# Designing a nanobody against UvsY

The target is the recombination, repair and ssDNA binding protein UvsY.

Target sequence: MSRAITVKVATPKVIKALETKLATIKTDYANQEKNEAKYQKDFEKYRKALADYAIANIKKATNIRTNHRSWNNSLNIDFDVDTSGADFPAEPQREFEQLHAHTYKEIVEDITNALTILKMTDEETVNASTMKQIARYL

Starting nanobody, numbered sequentially along the chain: QVQLQESGGGLVQAGGSLRLSCVASGRSISNFIMVWFRQAPGKERKFVAAILGRFTHHAESVKGRFTISRDNAKNTVHLQMNSLKPEDTAVYYCHSSDTKTGESYWGKGTQVTVSS

The two are predicted to dock like this:
Amino acid sequence: MSRAITVKVATPKVIKALETKLATIKTDYANQEKNEAKYQKDFEKYRKALADYAIANIKKATNIRTNHRSWNNSLNIDFDVDTSGADFPAEPQREFEQLHAHTYKEIVEDITNALTILKMTDEETVNASTMKQIARYL
Amino acid sequence: QVQLQESGGGLVQAGGSLRLSCVASGRSISNFIMVWFRQAPGKERKFVAAILGRFTHHAESVKGRFTISRDNAKNTVHLQMNSLKPEDTAVYYCHSSDTKTGESYWGKGTQVTVSS
């Protein structure tokens, strides 16, 4: 008959893994503002590319609707153009994780508190119940 | 300054349950490490369980039987002790440590006696 073997993880290895994760999440969160700014800049370029595409294809436009607002010297035109061609601009994507400040704070607090307690104990291995609380960060 | 007072100890038969409480006064303990230790006659004081924030840790000898918890509104930490064994007989001490300053405080202890 087979029997499952329970392997306990060494406390220093768990501490090191948590410290690495904490450093990584702090770095990623700090870079998030810069990465978001770049995405917004790329998206502005995309909006301009969409306008250029619409102008380039306006002779084939359908469902043209207009609204002239003389009180502020504006003209709104809505129309449809075919976007199935390979020349349609590619929409930029966020290629980074976005964390809300609240979620970031909770993760940092959880890891920091776990580290504080694990560094206090004399136990050479971390038991399964304690591992369950931190497994998602490892 | 923090003052810690334990309660809830007593005599219980093996297999029984007790709930210890540690009430803190002077300051909020929400940012403190709260720890239960126990000391059996003639033995060194040993770690039982700790809580900080949502994180808890229990010694292997009490895992699955004891549960540490806290009530920040009442400035209180609890130790729910189930399936008690004669080996659990000890004086149980509440300990708190300020994570910012390192200052620590001890309660006076509460006796738990588990008869066979």
């Amino acid at each position: 008959m087979s029997r499952a073997i329970t392997v306990k993880v060494a406390t220093p290895k768990v501490i090191k893994a948590l410290e690495t994760k904490l450093a990584t999440i702090k770095t990623d969160y700090a870079n998030q503002e810069k990465n978001e700014a770049k995405y917004q800049k790329d998206f502005e370029k995309y909006r301009k590319a969409l306008a250029d595409y619409a102008i380039a294809n306006i002779k084939k436009a359908t469902n043209i609707r207009t609204n002239h607002r003389s009180w502020n010297n504006s003209l709104n035109i809505d129309f449809d153009v075919d976007t199935s061609g390979a020349d349609f601009p590619a929409e930029p994507q966020r290629e980074f994780e976005q964390l809300h400040a609240h979620t970031y704070k909770e993760i940092v607090e959880d890891i920091t508190n776990a580290l504080t307690i694990l560094k206090m104990t004399d136990e050479e291995t971390v038991n399964a119940s304690t591992m369950k609380q931190i497994a998602r960060y490892l | 300054q923090v003052q810690l007072q334990e309660s809830g100890g007593g005599l219980v038969q093996a297999g029984g349950s007790l709930r210890l409480s540690c009430v803190a006064s002077g300051r909020s303990i929400s940012n403190f490490i709260m720890v239960w230790f126990r000391q059996a006659p003639g033995k060194e004081r040993k770690f039982v369980a700790a809580i900080l924030g949502r994180f808890t840790h229990h010694a292997e000898s009490v895992k699955g039987r004891f549960t540490i918890s806290r009530d920040n509104a009442k400035n209180t930490v609890h130790l729910q002790m189930n399936s008690l064994k004669p080996e659990d007989t000890a004086v149980y001490y509440c300990h708190s440590s300020d994570t910012k300053t390192g200052e620590s405080y001890w309660g006076k202890g509460t006796q738990v006696t588990v008869s066979s």

All structures here are computed, and every statement about binding is a prediction drawn from them rather than a measurement.

## Design 1

Problem: Determine whether R to H at position 54, in the binder's CDR2, is predicted to retain, exceed or fall short of the starting template's binding.

Solution: It retains it. R54 forms a salt bridge with target D110 but lies near the like-charged R136, while histidine only grazes Q133. Losing attraction and repulsion together may even out. The template keeps R54.

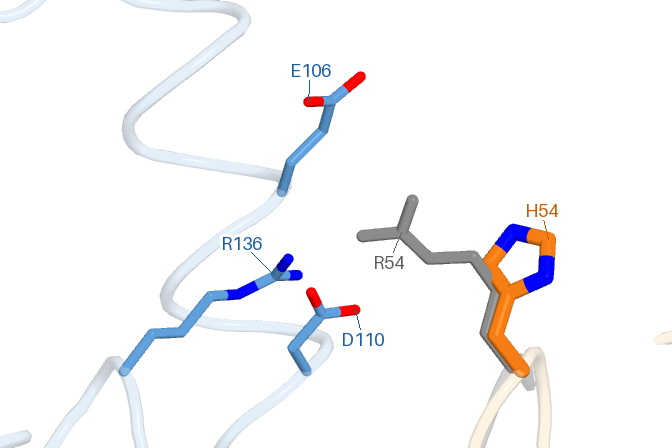
R to H at position 54 near target E106, D110 and R136, with the old side chain gray, the new one orange and target residues blue. Each close-up shows one of several predicted models, with close polar atoms joined by dashes; the description keeps to bonds found in a majority of the models.

## Design 2

Problem: Is F to Q at binder position 55, in CDR2, expected to enhance or reduce affinity?

Solution: It is expected to reduce it. F55 rests against target N113, A114, I117, T130, Q133 and I134, whereas the glutamine variant cannot be placed reliably. A polar amide probably suits this partly hydrophobic helical surface poorly. F55 stays.

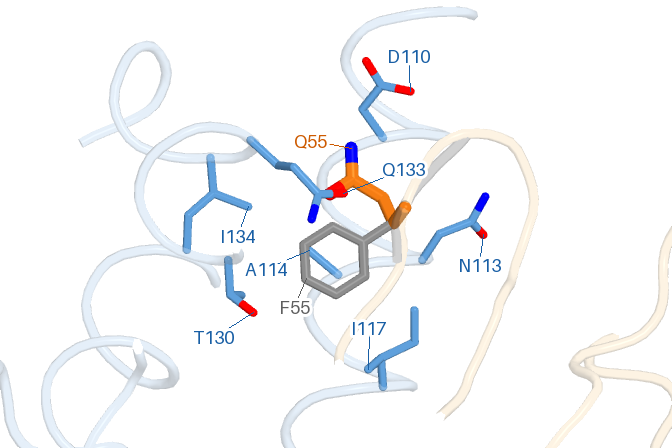
F to Q at position 55, with target residues including A114, I117 and I134.

## Design 3

Problem: Would T to L at position 56, in CDR2, change the binder's predicted affinity?

Solution: Essentially no. Leucine gives up threonine's side-chain hydrogen bond to target Q133 but keeps the backbone one, suggesting that the side chain matters little. T56 stays.

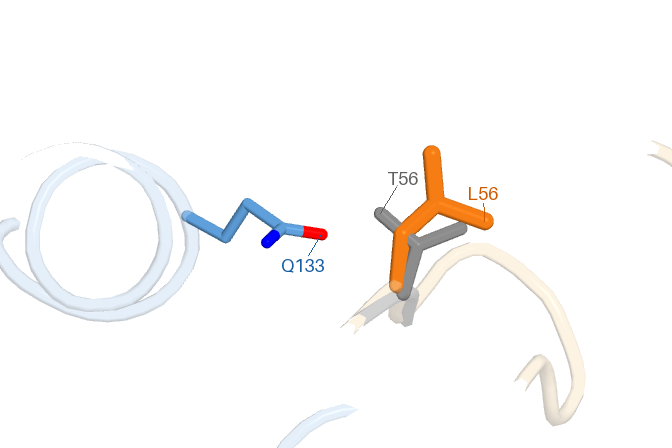
T to L at position 56, beside target Q133.

## Design 4

Problem: Categorise A to R at binder position 59, in CDR2, as enhancing, reducing or neutral for predicted affinity.

Solution: Enhancing. Alanine hardly reaches target E123; arginine lies against it and forms a salt bridge with D122. In the binder's framework, K46 also pairs with D122, and F37 and F47 meet target M120. A long, positive side chain appears to suit this acidic loop. R59 joins the template.

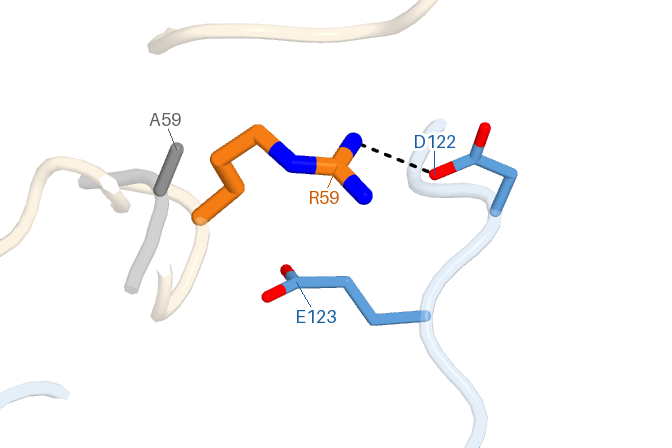
A to R at position 59, beside target D122 and E123.

## Design 5

Problem: Does G to T at binder position 53, in CDR2, do anything to predicted binding?

Solution: Yes, it weakens it. Glycine brushes target N113, threonine makes no stable contact, and binder K63 leaves target N127. These small changes hardly explain the result, though a branched residue may strain the loop as it stands. G53 stays.

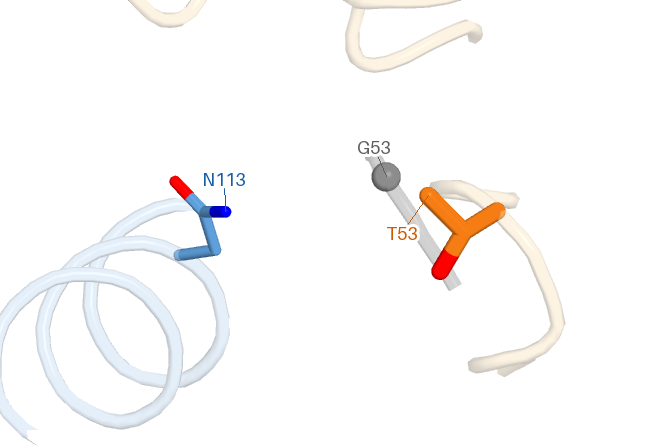
G to T at position 53, near target N113.

## Design 6

Problem: Determine whether L to A at binder position 52, in CDR2, is predicted to retain, exceed or fall short of the template's binding.

Solution: It exceeds it. Leucine touches target N113, T116 and I117, and alanine keeps only N113. However, binder F47 gains I117, and binder E60 gains a hydrogen bond to N127. Binder I33 trades M120 for N113, and the K63 contact with N127 is absent. Less bulk may let the surrounding residues settle better against the helix. A52 joins the template.

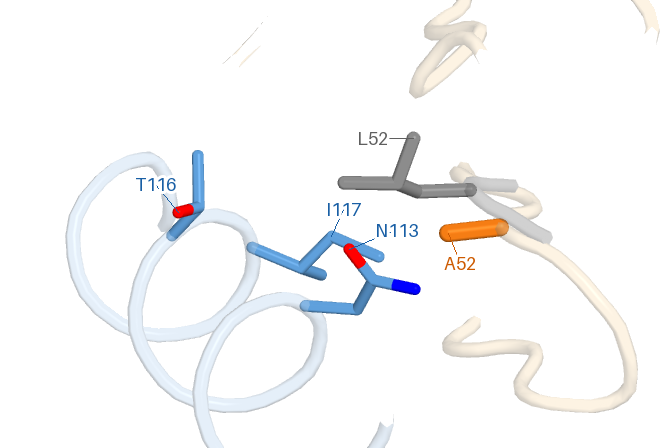
L to A at position 52, with target N113, T116 and I117.

## Design 7

Problem: Is R to N at binder position 54 expected to enhance or reduce affinity?

Solution: Neither is expected. Like histidine, asparagine only skims target Q133, giving up both the D110 salt bridge and the unfavorable proximity to R136. Again the effects may cancel. R54 stays.

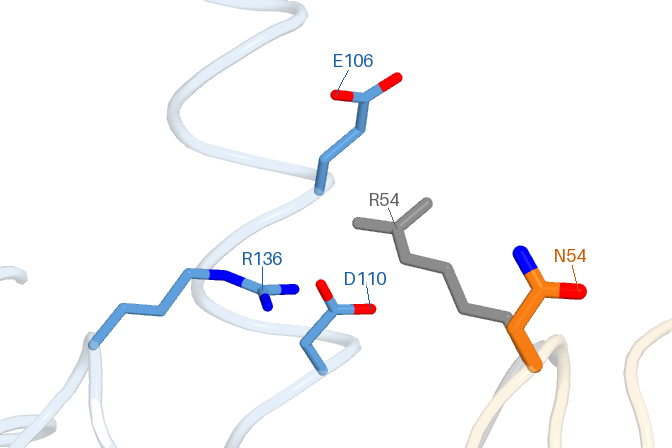
R to N at position 54, near target E106, D110 and R136.

## Design 8

Problem: Would T to D at binder position 56 make modelled binding any different from the template's?

Solution: Essentially no. In this template T56 holds target Q133 through its backbone alone, and aspartate does the same despite its negative charge. T56 stays.

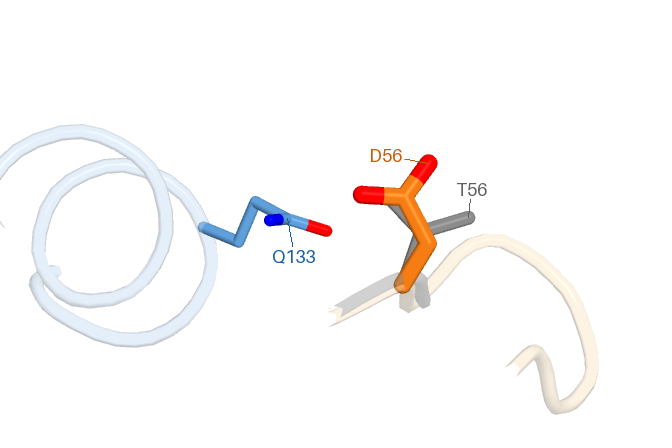
T to D at position 56, beside target Q133.

## Design 9

Problem: Categorise F to Y at binder position 55 as enhancing, reducing or neutral for predicted affinity.

Solution: Reducing. Tyrosine keeps target Q133 and I134 and reaches D110, but loses A114, I117 and T130. Binder I33 also loses I117, and binder F37 loses M120. The added hydroxyl probably displaces the ring from its nonpolar seat, so being aromatic is not enough. F55 stays.

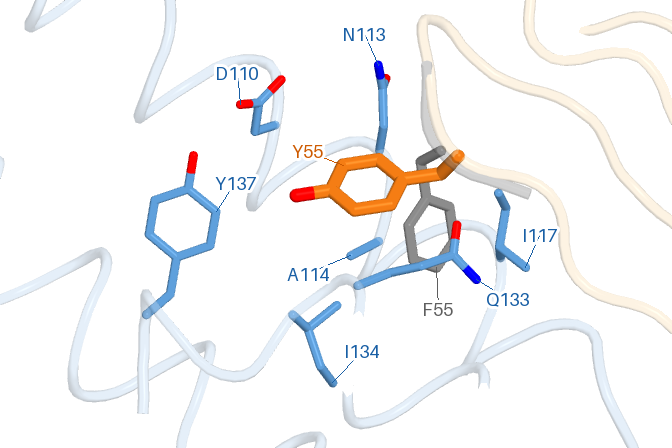
F to Y at position 55, with target residues including D110, A114, I117 and I134.

## Design 10

Problem: Does F to R at binder position 55 affect predicted binding at all?

Solution: Yes, it weakens it greatly. No dependable bound arrangement emerges for the variant. Placing a charge where phenylalanine covers target A114, I117 and I134 is likely to be costly. F55 stays.

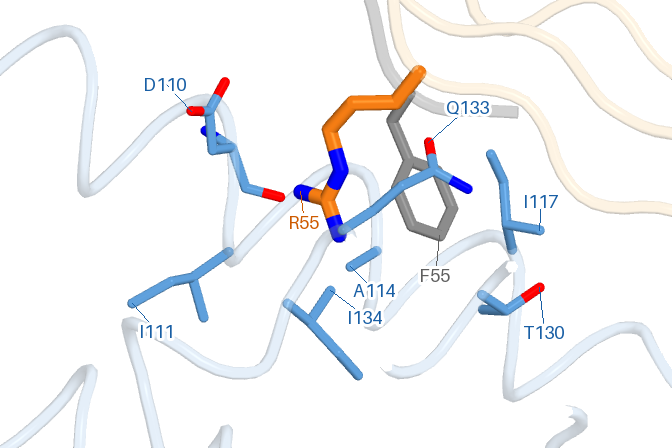
F to R at position 55, laid onto the earlier design's pose, with target residues including A114, I117 and I134.

## Design 11

Problem: Determine whether T to R at binder position 56 is predicted to retain, exceed or fall short of the template's binding.

Solution: It retains it. The backbone hydrogen bond to target Q133 persists. Hydrophobic, acidic and basic side chains have all fared alike here, as one would expect of a backbone contact. T56 stays.

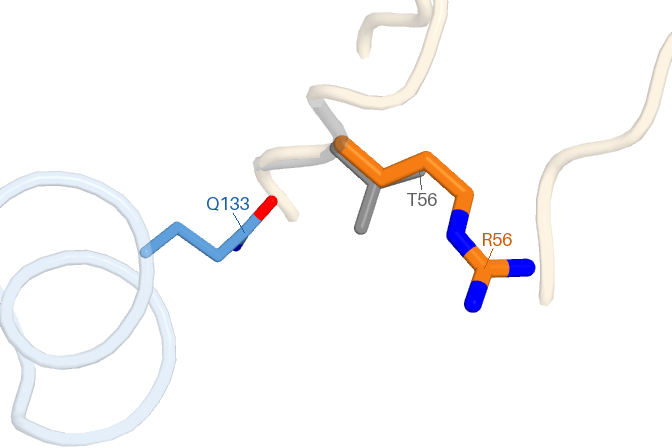
T to R at position 56, beside target Q133.

## Design 12

Problem: Is A to Y at binder position 50, in CDR2, expected to enhance or reduce affinity?

Solution: It is expected to reduce it sharply. Alanine's methyl group sits against target I117, and with tyrosine the complex cannot be modelled with confidence. There is probably no room for a large ring. A50 stays.

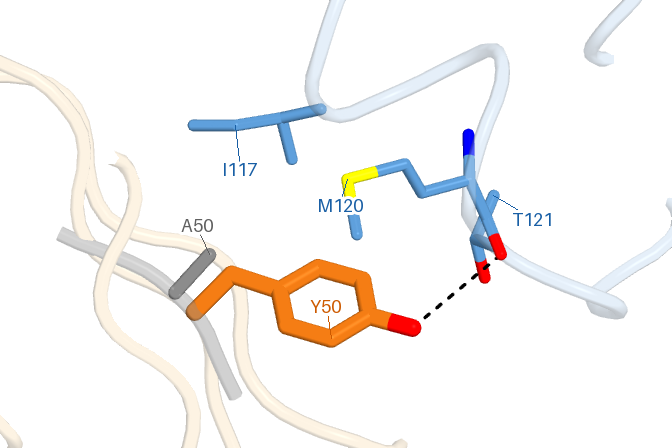
A to Y at position 50, with target I117, M120 and T121.

## Design 13

Problem: Would G to T at binder position 53, made on the current template, change predicted binding?

Solution: Yes, it strengthens it. Glycine brushes target N113, and threonine lightly touches both N113 and E109. The larger change is next door: binder R54 moves away from target R136, lies against E106 and D110, and gains a salt bridge with E109. Binder H58 loses its backbone hydrogen bond to N127.

The same substitution lowered predicted affinity in design 5, and the templates differ only at position 52. Alanine there may give the loop room to accept threonine and turn R54 toward the acidic residues. T53 joins the template.

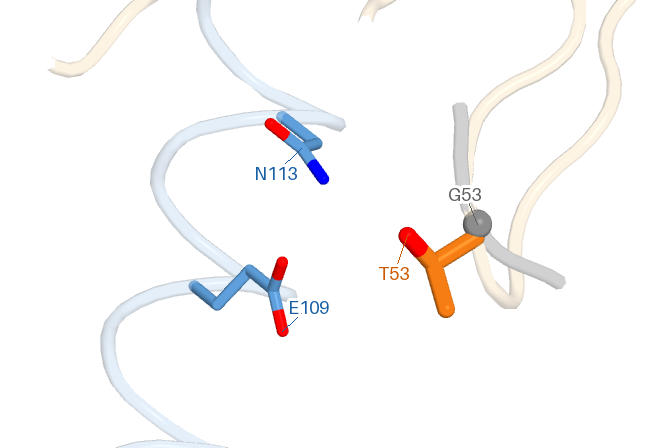
G to T at position 53, near target E109 and N113.

## Design 14

Problem: Categorise F to M at binder position 32, in CDR1, as enhancing, reducing or neutral for predicted affinity.

Solution: Neutral. Neither side chain makes lasting contact with the target, which probably explains the indifference. F32 stays.

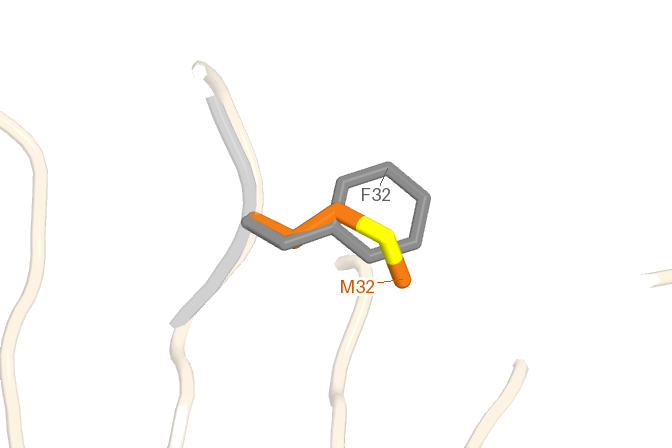
F to M at position 32, with no target residue close enough to be drawn.

## Design 15

Problem: With T53 in place, does F to R at binder position 55 do anything to predicted binding?

Solution: Yes, it weakens it. Arginine keeps target Q133 and forms a salt bridge with D110, but approaches the positive R136 and gives up A114, I117, T130 and I134. Binder R54 loses E106 and its bridge to E109, and binder H57 loses its hydrogen bond to E123. New contacts from binder K46 and F47 to D122, and from binder H58 to N127, apparently cannot replace the nonpolar packing. F55 stays.

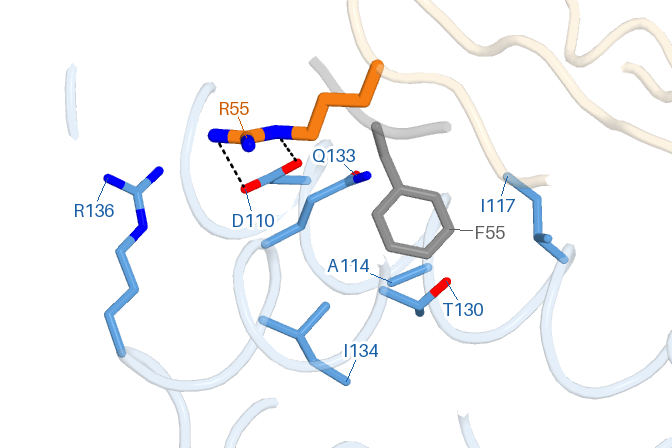
F to R at position 55, with target residues including D110, I117, I134 and R136.

## What the target favors

The best overall is design 13, which carries A52, T53 and R59. Its interface is modelled with confidence, and it is predicted to bind far better than the starting nanobody.

Final sequence: QVQLQESGGGLVQAGGSLRLSCVASGRSISNFIMVWFRQAPGKERKFVAAIATRFTHHRESVKGRFTISRDNAKNTVHLQMNSLKPEDTAVYYCHSSDTKTGESYWGKGTQVTVSS

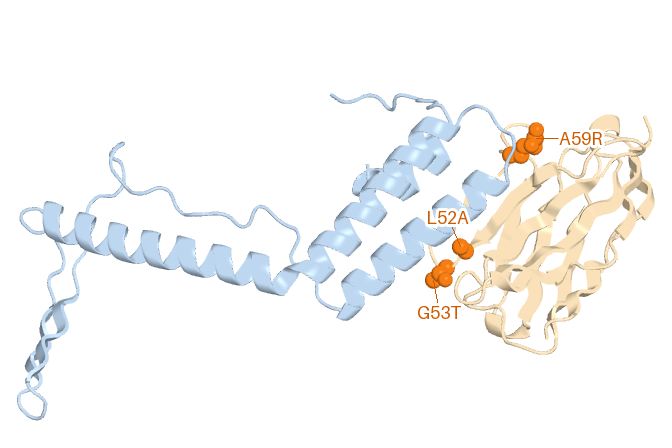
The whole final complex, with the target pale blue, the binder pale orange and side chains that differ from the start as orange spheres.

The predictions favor a nonpolar center with positive charges at its edges. Binder F55 covers target A114, I117 and I134, while binder I33, V35, F37 and F47 together cover T116, I117 and M120. Binder H57 and E60 add hydrogen bonds around target E123, N127 and T130.

At one edge, arginine at binder position 59 pairs with target D122, alongside binder K46. At the other, binder R54 meets target E106, E109 and D110, although it was replaceable before T53 arrived. Small side chains are favored at binder positions 50 and 52, and threonine at 53 only with A52 beside it. Position 56 works through its backbone and tolerates varied chemistry.

The modelled results argue against bulk at binder position 50 and against polar or charged replacements for F55, even one as similar as tyrosine.